# Reading an antibody interface on a TetR family regulator

The surface covered by this antibody Fv combines a helical face, where hydrophobic and charged side chains mingle, with neighbouring loops and an acidic N-terminal stretch. It belongs to a TetR family transcriptional regulator from Streptomyces.

Target sequence: MDDELTTDEHLRALAALEAVVQNNDGALEVLAGGAPERPLAALLAAYGQHTLHRVLLAAYGVEATMTRDETGQRVAELNGDPMARIVFLLADSLHYQAVLAGDDDLVTAKRIGGSILLAIHAFTDADNQDALTLLRALRNEALRAG

Starting antibody: VH: QVQLQESGPGLVKPSETLSLTCTVSGFLIVLYKHHWVRQAPGKGLEWLGVIGYFGETNYNTPFTSRLTISVDTSKNQFSLKLSSVTAADTAVYYCARMQLSALDHWGQGTLVTVSS VL: EIVLTQSPDFQSVTPKEKVTITCRASQSVEKFLHWYQQKPDQSPKLLIKHAKTLQSGIPSRFSGSGSGTDFTLTINSLEAEDAATYYCQQSLILPFTFGQGTKLEIK

Predicted complex (target, then binder):
């Protein structure tokens, strides 16, 4: 599991993504934290990177039960793919946007959330049923890790 | 658990090549950018360079002609080679992982002494 | 290359006092400034990222502030285990650079 995000942060990010899907700015305002919680834009950028990495690994068939050698082979295929490289660089771009945003910049947070959702939809349309099923699975994984 | 561990010879002769390997566990090396940092005895931290997601490197200016950083994704390892070493290269060498532009996990460090 | 200048170089401090360490950048690094703690014979440990965000597992007595060129690390009630050398580091422009360090000792 990603050691950057706590269980509460995973759940808060997922709730924010749901609020973005629902165009619910009031929920986003409630989900915006104060100290010591990180700003919502920063949280969503971190969660977006985590999520994009996990979805990408799944698309290349990387599983937790694989041996080191099996994992290395799949990762080498992933590293050779220009599309995977673009995903890594775009996740970095979300991070830079979030660091530059003000603490109360919910517009930037909503834009980052929208970008994450579009990326999730793109991957699920290729290999999975829908983004709601994936979000549900990610929530269950976060609860098991907590 | 996230771990990084430096390994390599602790003693290197002048003019030879210093070679270190960082072995990572608890995460996939390809998902992060990785750095080398050194610290001469009694001195501060000195950034050496970074290797990115697709193997691109950037080195601190004094080292551009002598330093090579590489990655082996199948072994979850990245490496440092510093050629033509002198006593000024004696230092503790750290490998580190970058998460969201910060160096969030560091190896325990390994002392490399350059001596005849 | 961005030069980071810390102040003070050294400070002897009584437990439970408030400690302030500053870091000044030679040009703006925006919010891409991080703080590390290094205890004797240990590797550096990330305390604060992006000027003010506390790293997971770091006590709340540590806080960071600033943006642009002037940054501050604050320890609100110093503990004995906080005796260490503290470094700031910028990540906006390659090459990454560290401040020269601030050594805190317990009186």
């Amino acid at each position: 599991m990603d050691d950057e995000l706590t269980t509460d942060e995973h759940l808060r990010a997922l709730a924010a993504l749901e609020a973005v899907v629902q165009n619910n700015d009031g929920a986003l305002e409630v989900l915006a934290g104060g100290a010591p919680e990180r700003p919502l834009a920063a949280l969503l950028a971190a969660y977006g990177q985590h999520t994009l990495h996990r979805v990408l690994l799944a698309a290349y068939g990387v599983e937790a039960t694989m041996t080191r050698d099996e994992t290395g082979q799949r990762v080498a295929e992933l590293n050779g793919d220009p599309m995977a490289r673009i995903v890594f660089l775009l996740a970095d771009s979300l991070h830079y946007q979030a660091v530059l945003a003000g603490d109360d910049d919910l517009v930037t947070a909503k834009r980052i959330g929208g970008s994450i959702l579009l990326a999730i939809h793109a991957f699920t349309d290729a290999d999975n049923q829908d983004a709601l099923t994936l979000l549900r699975a990610l929530r269950n994984e976060a609860l098991r890790a907590g | 658990q996230v771990q990084l561990q430096e390994s390599g010879p602790g003693l290197v002769k002048p003019s030879e090549t210093l070679s270190l390997t960082c072995t990572v566990s608890g995460f996939l090396i390809v998902l992060y950018k990785h750095h080398w940092v050194r610290q001469a005895p009694g001195k501060g931290l000195e950034w050496l360079g970074v290797i990115g997601y697709f193997g691109e490197t950037n080195y601190n200016t004094p080292f551009t002609s002598r330093l090579t950083i590489s990655v082996d994704t199948s072994k979850n390892q990245f490496s440092l080679k510093l050629s033509s070493v002198t006593a000024a290269d004696t230092a503790v060498y750290y490998c580190a992982r970058m998460q969201l532009s910060a160096l969030d996990h560091w190896g325990q460090g390994t002392l490399v002494t350059v001596s005849s | 290359e961005i030069v980071l200048t810390q102040s003070p170089d050294f400070q002897s401090v009584t437990p439970k006092e408030k400690v302030t360490i500053t870091c000044r950048a030679s040009q703006s690094v925006e919010k891409f400034l991080h703080w590390y703690q290094q205890k004797p014979d240990q590797s550096p440990k990330l305390l604060i990222k992006h000027a003010k965000t506390l790293q997971s597992g770091i006590p709340s007595r540590f806080s960071g502030s600033g943006s642009g060129t002037d940054f501050t690390l604050t320890i609100n009630s110093l503990e004995a285990e906080d005796a260490a050398t503290y470094y700031c580091q910028q990540s906006l422009i390659l090459p990454f650079t560290f401040g020269q360090g601030t050594k805190l000792e317990i009186k």

Every structure and every change in binding described here is computed rather than measured. Numbering runs sequentially along each chain, with antibody residues marked heavy or light.

## The heavy-chain loops and the helical face

What happens with heavy L28V + R97Y, in CDR-H1 and CDR-H3? Predicted affinity falls steeply. In the starting design, heavy Leu28 rests against target Leu57, and heavy Arg97 forms a salt bridge with target Asp3. Valine has less reach and tyrosine has no positive charge, so either mutation could be costly, but the variant cannot be placed reliably on the target.

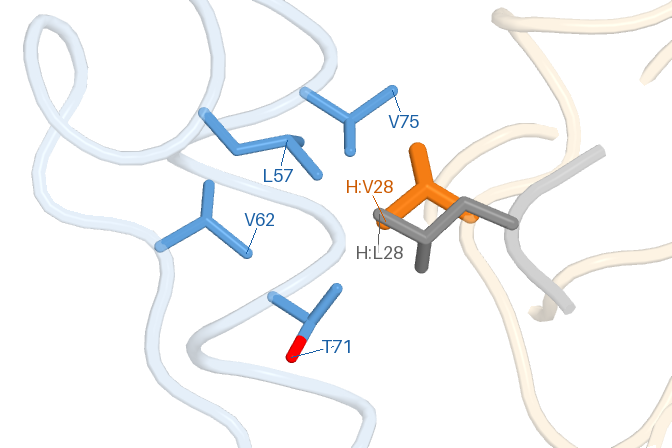
Heavy L28V near target Leu57 and Val75, with the old side chain gray, the new one orange and target residues blue. Only one of the repeated predictions is pictured each time, with dashes for its possible hydrogen bonds; the text counts only contacts that most of the models share.

How does the starting design respond to heavy Y53R + L100Q? Its predicted affinity falls a long way. Heavy Tyr53 in CDR-H2 lies against target Phe88 and hydrogen-bonds to target Asp92, while heavy Leu100 in CDR-H3 meets target His95. Arginine could in principle pair with the aspartate, but both replacements probably sacrifice nonpolar packing. No dependable model of the new contacts emerges.

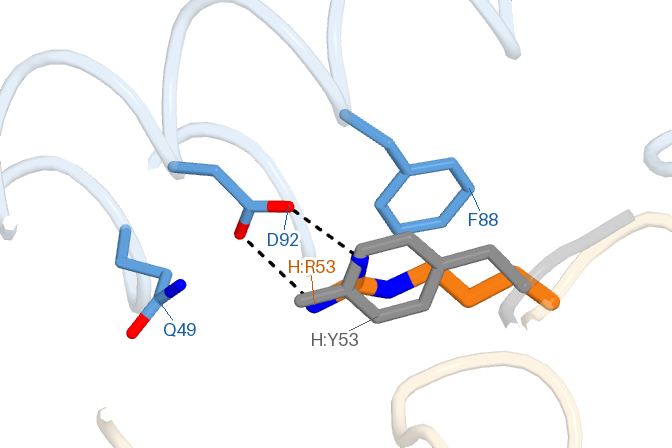
Heavy Y53R beside target Gln49, Phe88 and Asp92.

And if both chains change, with heavy F54E + light E30I? The result is a large fall in predicted affinity and an uncertain binding position. Originally, heavy Phe54 in CDR-H2 leans on target Arg85, and light Glu30 in CDR-L1 touches target Leu100. Offering an acid to arginine and a hydrocarbon to leucine sounds sensible, yet arginine also packs well against aromatic rings. Losing that ring may matter, though this round cannot separate the mutations.

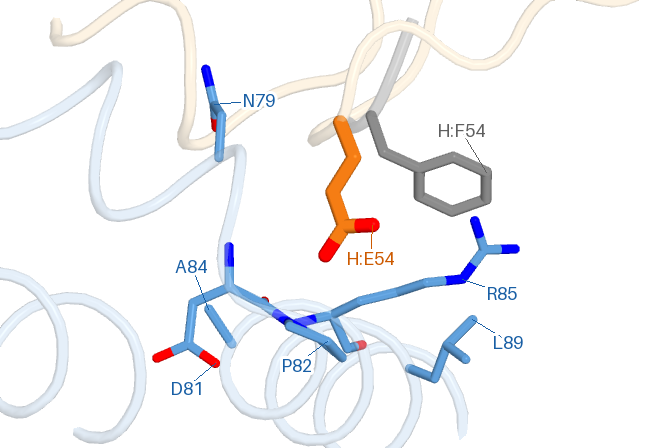
Heavy F54E with target Arg85 and its neighbours, including Asp81 and Leu89.

What do two serines do, in heavy L31S + Y53S? Predicted affinity falls far below that of the start. Heavy Leu31 in CDR-H1 normally nestles against target His53 and Phe88, and heavy Tyr53 covers target Phe88 and Asp92. Serines are probably too small to fill this space, although the variant's own contacts remain unresolved.

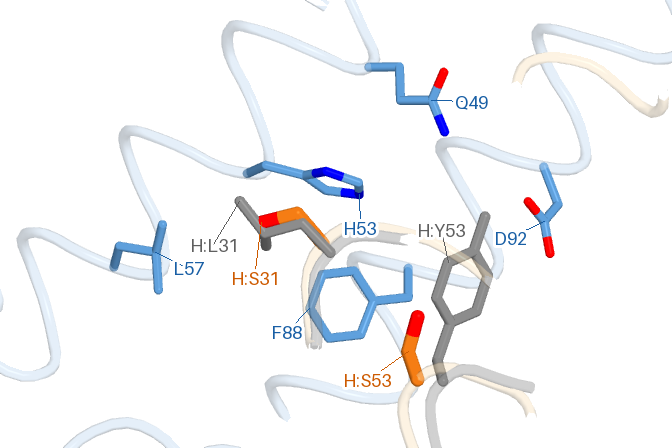
Heavy L31S + Y53S facing target His53, Leu57, Phe88 and Asp92.

How about heavy V30L + L100K? Here predicted affinity falls sharply, so the starting antibody remains the best design so far. Heavy Val30 in CDR-H1 contacts target Val75, and heavy Leu100 contacts target His95. The variant yields no trustworthy complex, but burying a charge where leucine sat is a plausible penalty. A cost from the larger residue at heavy position 30 cannot be excluded.

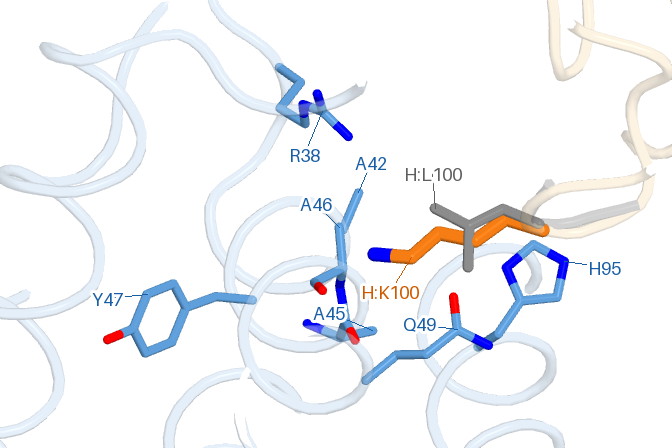
Heavy L100K, overlaid on the earlier design's pose, near target Arg38, Ala46 and His95.

## Around target Arg38 and the N-terminus

What follows from reversing a framework charge with light K49D? Predicted affinity rises, and the mutation is carried forward. Light Lys49 has no stable partner on the target, whereas the aspartate forms a salt bridge with target Arg38. Charge complementarity is the likely explanation, but the antibody also shifts. Heavy Val30 and Leu31 now reach target Leu57, and heavy Tyr53 hydrogen-bonds to target Gln49. Meanwhile, heavy Leu28 leaves target Leu57 and heavy Leu31 leaves target Phe88.

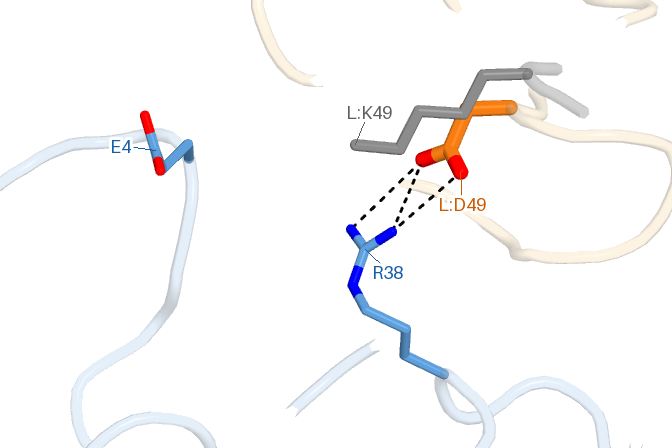
Light K49D with target Glu4 and Arg38.

Does shortening an amide in CDR-H3, with heavy Q99N, make a difference? It does: predicted affinity rises, making this the best design so far. Heavy Gln99 sits against target Glu4. Asparagine keeps that contact and adds a hydrogen bond to the same residue's backbone, suggesting that the shorter side chain positions its amide more suitably.

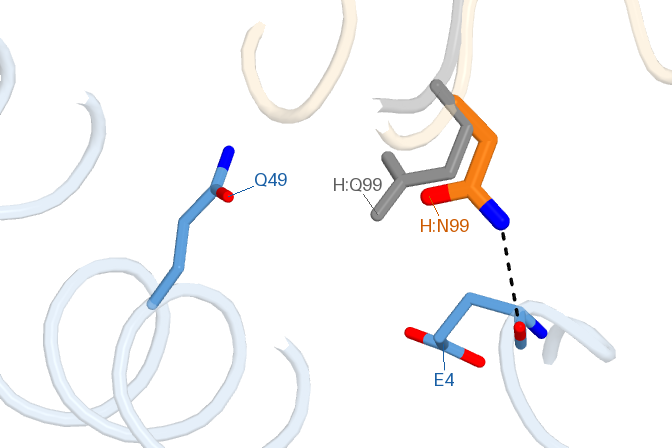
Heavy Q99N beside target Glu4 and Gln49.

What if light D49K now puts the lysine back? Predicted affinity falls heavily, and the aspartate stays. The salt bridge gives way to a positive charge close to target Arg38. Heavy Tyr32 also loses its hydrogen bond to target Glu4, heavy Asn99 its packing on that residue, and light Lys31 its salt bridge with target Asp103. Changing this position in both directions supports the inference that its charge matters.

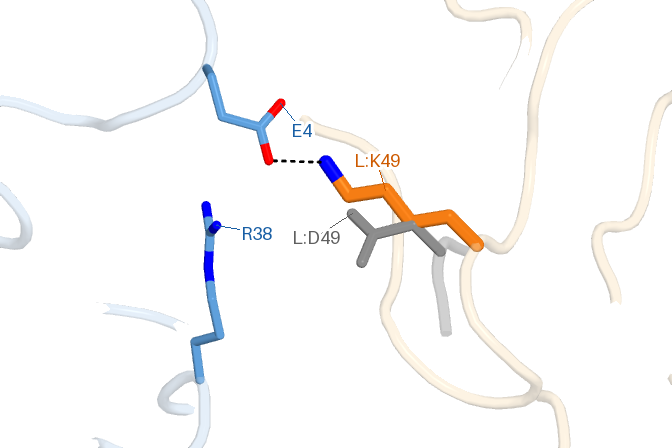
Light D49K with target Glu4 and Arg38.

Where does light S56V, in CDR-L2, take the design? Predicted affinity stays about level, and serine is retained. Light Ser56 only grazes target Thr6, while valine settles against it. However, heavy Leu31 loses contact with target Arg54, and heavy Tyr32 loses a hydrogen bond to target Asp2, so gains and losses may cancel.

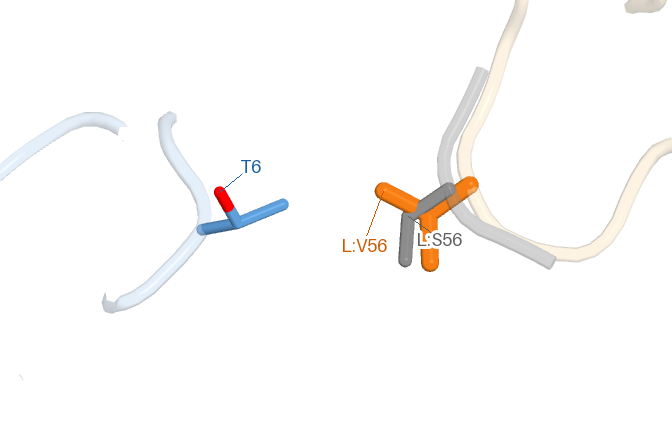
Light S56V next to target Thr6.

What comes of heavy N99H + light Q55E? A rise in predicted affinity follows, and both mutations are kept. Heavy His99 still lies against target Glu4 but lacks asparagine's backbone hydrogen bond. Light Glu55 in CDR-L2, like the glutamine before it, merely brushes target Arg38. Elsewhere, heavy Leu28 regains target Leu57 and heavy Leu31 exchanges target Arg54 for Phe88, while heavy Val30 and Tyr53 lose their links to target Leu57 and Gln49, respectively. These contacts do not clearly explain the gain. Longer-range attraction to target Arg38 is possible, but neither mutation can be credited alone.

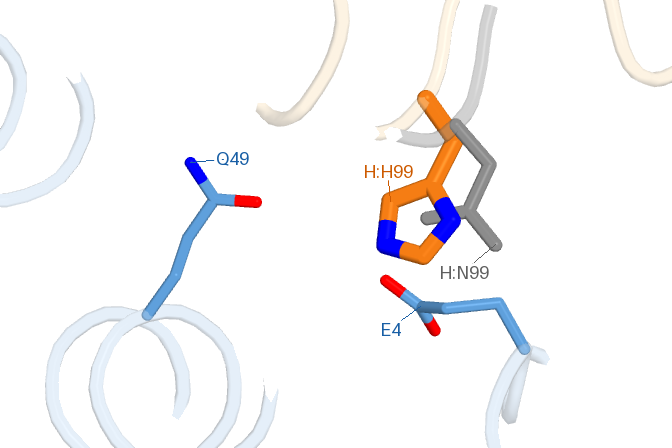
Heavy N99H beside target Glu4 and Gln49.

What does a positive charge in CDR-H1 bring, with heavy Y32K? Predicted affinity hardly moves, so tyrosine remains. Heavy Tyr32 hydrogen-bonds to target Asp2 and Glu4. Lysine preserves the packing against target Glu4 and replaces those bonds with a salt bridge to it. Target Asp3 also gains a contact with heavy Val2 and a salt bridge with heavy Arg97. One polar arrangement seems about as useful as the other.

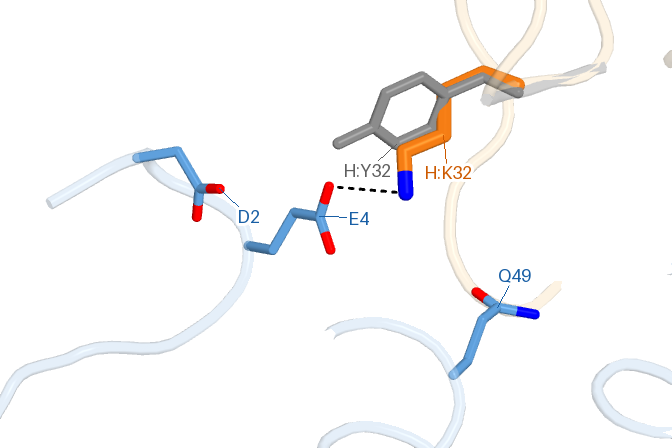
Heavy Y32K among target Asp2, Glu4 and Gln49.

## Around target Phe88 and Tyr96

How do two tryptophans fare, in heavy Y53W + light E30W? Predicted affinity falls, and neither is kept. Heavy Trp53 still covers target Phe88 and Asp92, and light Trp30 touches target Leu100 as the glutamate does. But target Asp92 loses both its hydrogen bond from heavy Tyr53 and its salt bridge with heavy Lys33. That points to a role for the tyrosine hydroxyl, although the light-chain mutation may contribute.

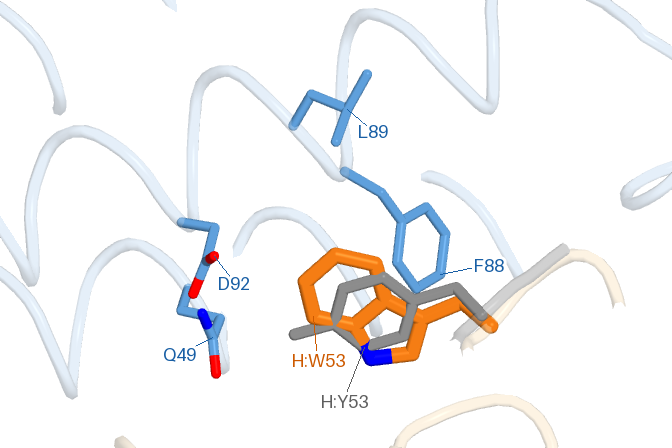
Heavy Y53W with target Phe88, Leu89 and Asp92.

Does an aromatic ring in CDR-L3, from light L92Y, change anything? Predicted affinity is essentially unchanged, and leucine stays. Both side chains rest against target Tyr96, and the added hydroxyl finds no new partner. Either residue appears to supply enough nonpolar surface.

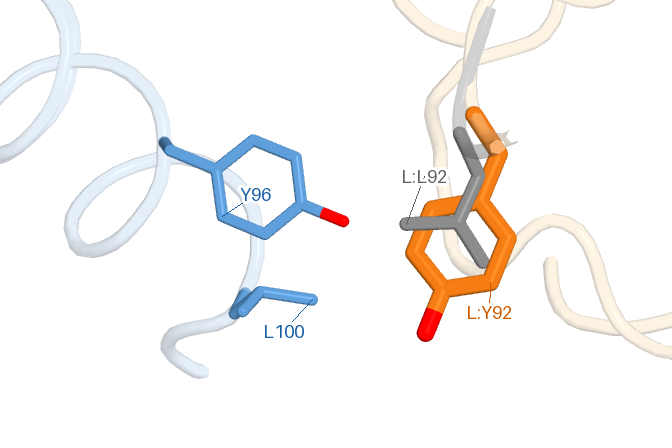
Light L92Y near target Tyr96 and Leu100.

And a ring in CDR-H1, from heavy V30F? Predicted affinity holds roughly steady, so valine is retained. Heavy Val30 touches target Val75, whereas phenylalanine also reaches target Leu57, Leu78 and Phe88. The contacts alone do not explain why this broader packing brings no gain.

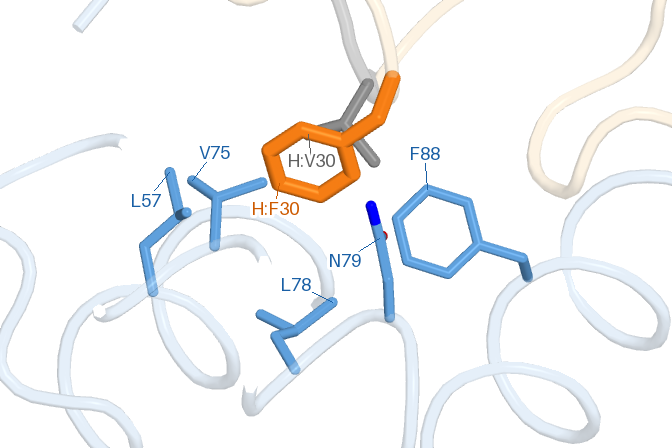
Heavy V30F among target Leu57, Val75, Leu78 and Phe88.

## The whole interface

The best design overall carries heavy Q99H + light K49D + light Q55E. Its predicted affinity is far above that of the start, and its interface is modelled with confidence.

Final antibody: VH: QVQLQESGPGLVKPSETLSLTCTVSGFLIVLYKHHWVRQAPGKGLEWLGVIGYFGETNYNTPFTSRLTISVDTSKNQFSLKLSSVTAADTAVYYCARMHLSALDHWGQGTLVTVSS VL: EIVLTQSPDFQSVTPKEKVTITCRASQSVEKFLHWYQQKPDQSPKLLIDHAKTLESGIPSRFSGSGSGTDFTLTINSLEAEDAATYYCQQSLILPFTFGQGTKLEIK

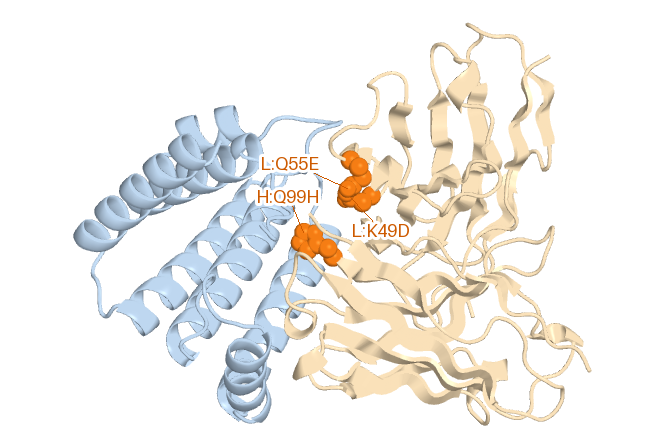
The final complex, with the target pale blue, the antibody pale orange and the side chains of heavy Q99H + light K49D + light Q55E as orange spheres.

What, then, does this target want? The predictions most clearly favor aspartate at light position 49, opposite target Arg38. At heavy position 99, beside target Glu4, they prefer asparagine to glutamine, and prefer histidine further when it comes with light Glu55.

On the helical face, they favor keeping the hydrophobic heavy Leu28, Leu31, Phe54 and Leu100, with heavy Tyr53 and Lys33 engaging target Asp92. That advice is less certain, since it rests on paired mutations and heavy Lys33 is never varied. Light Phe32 against target Tyr96, Val99 and Leu100, and light Lys31 and Lys52 beside target Asp103, also support the modelled interface but are untested.

The predictions argue against lysine next to target Arg38, and probably against shrinking the hydrophobic contacts, making them polar or disturbing the bonds to target Asp92. Extra bulk at heavy position 30 or light positions 56 and 92 is tolerated, but brings no clear predicted gain.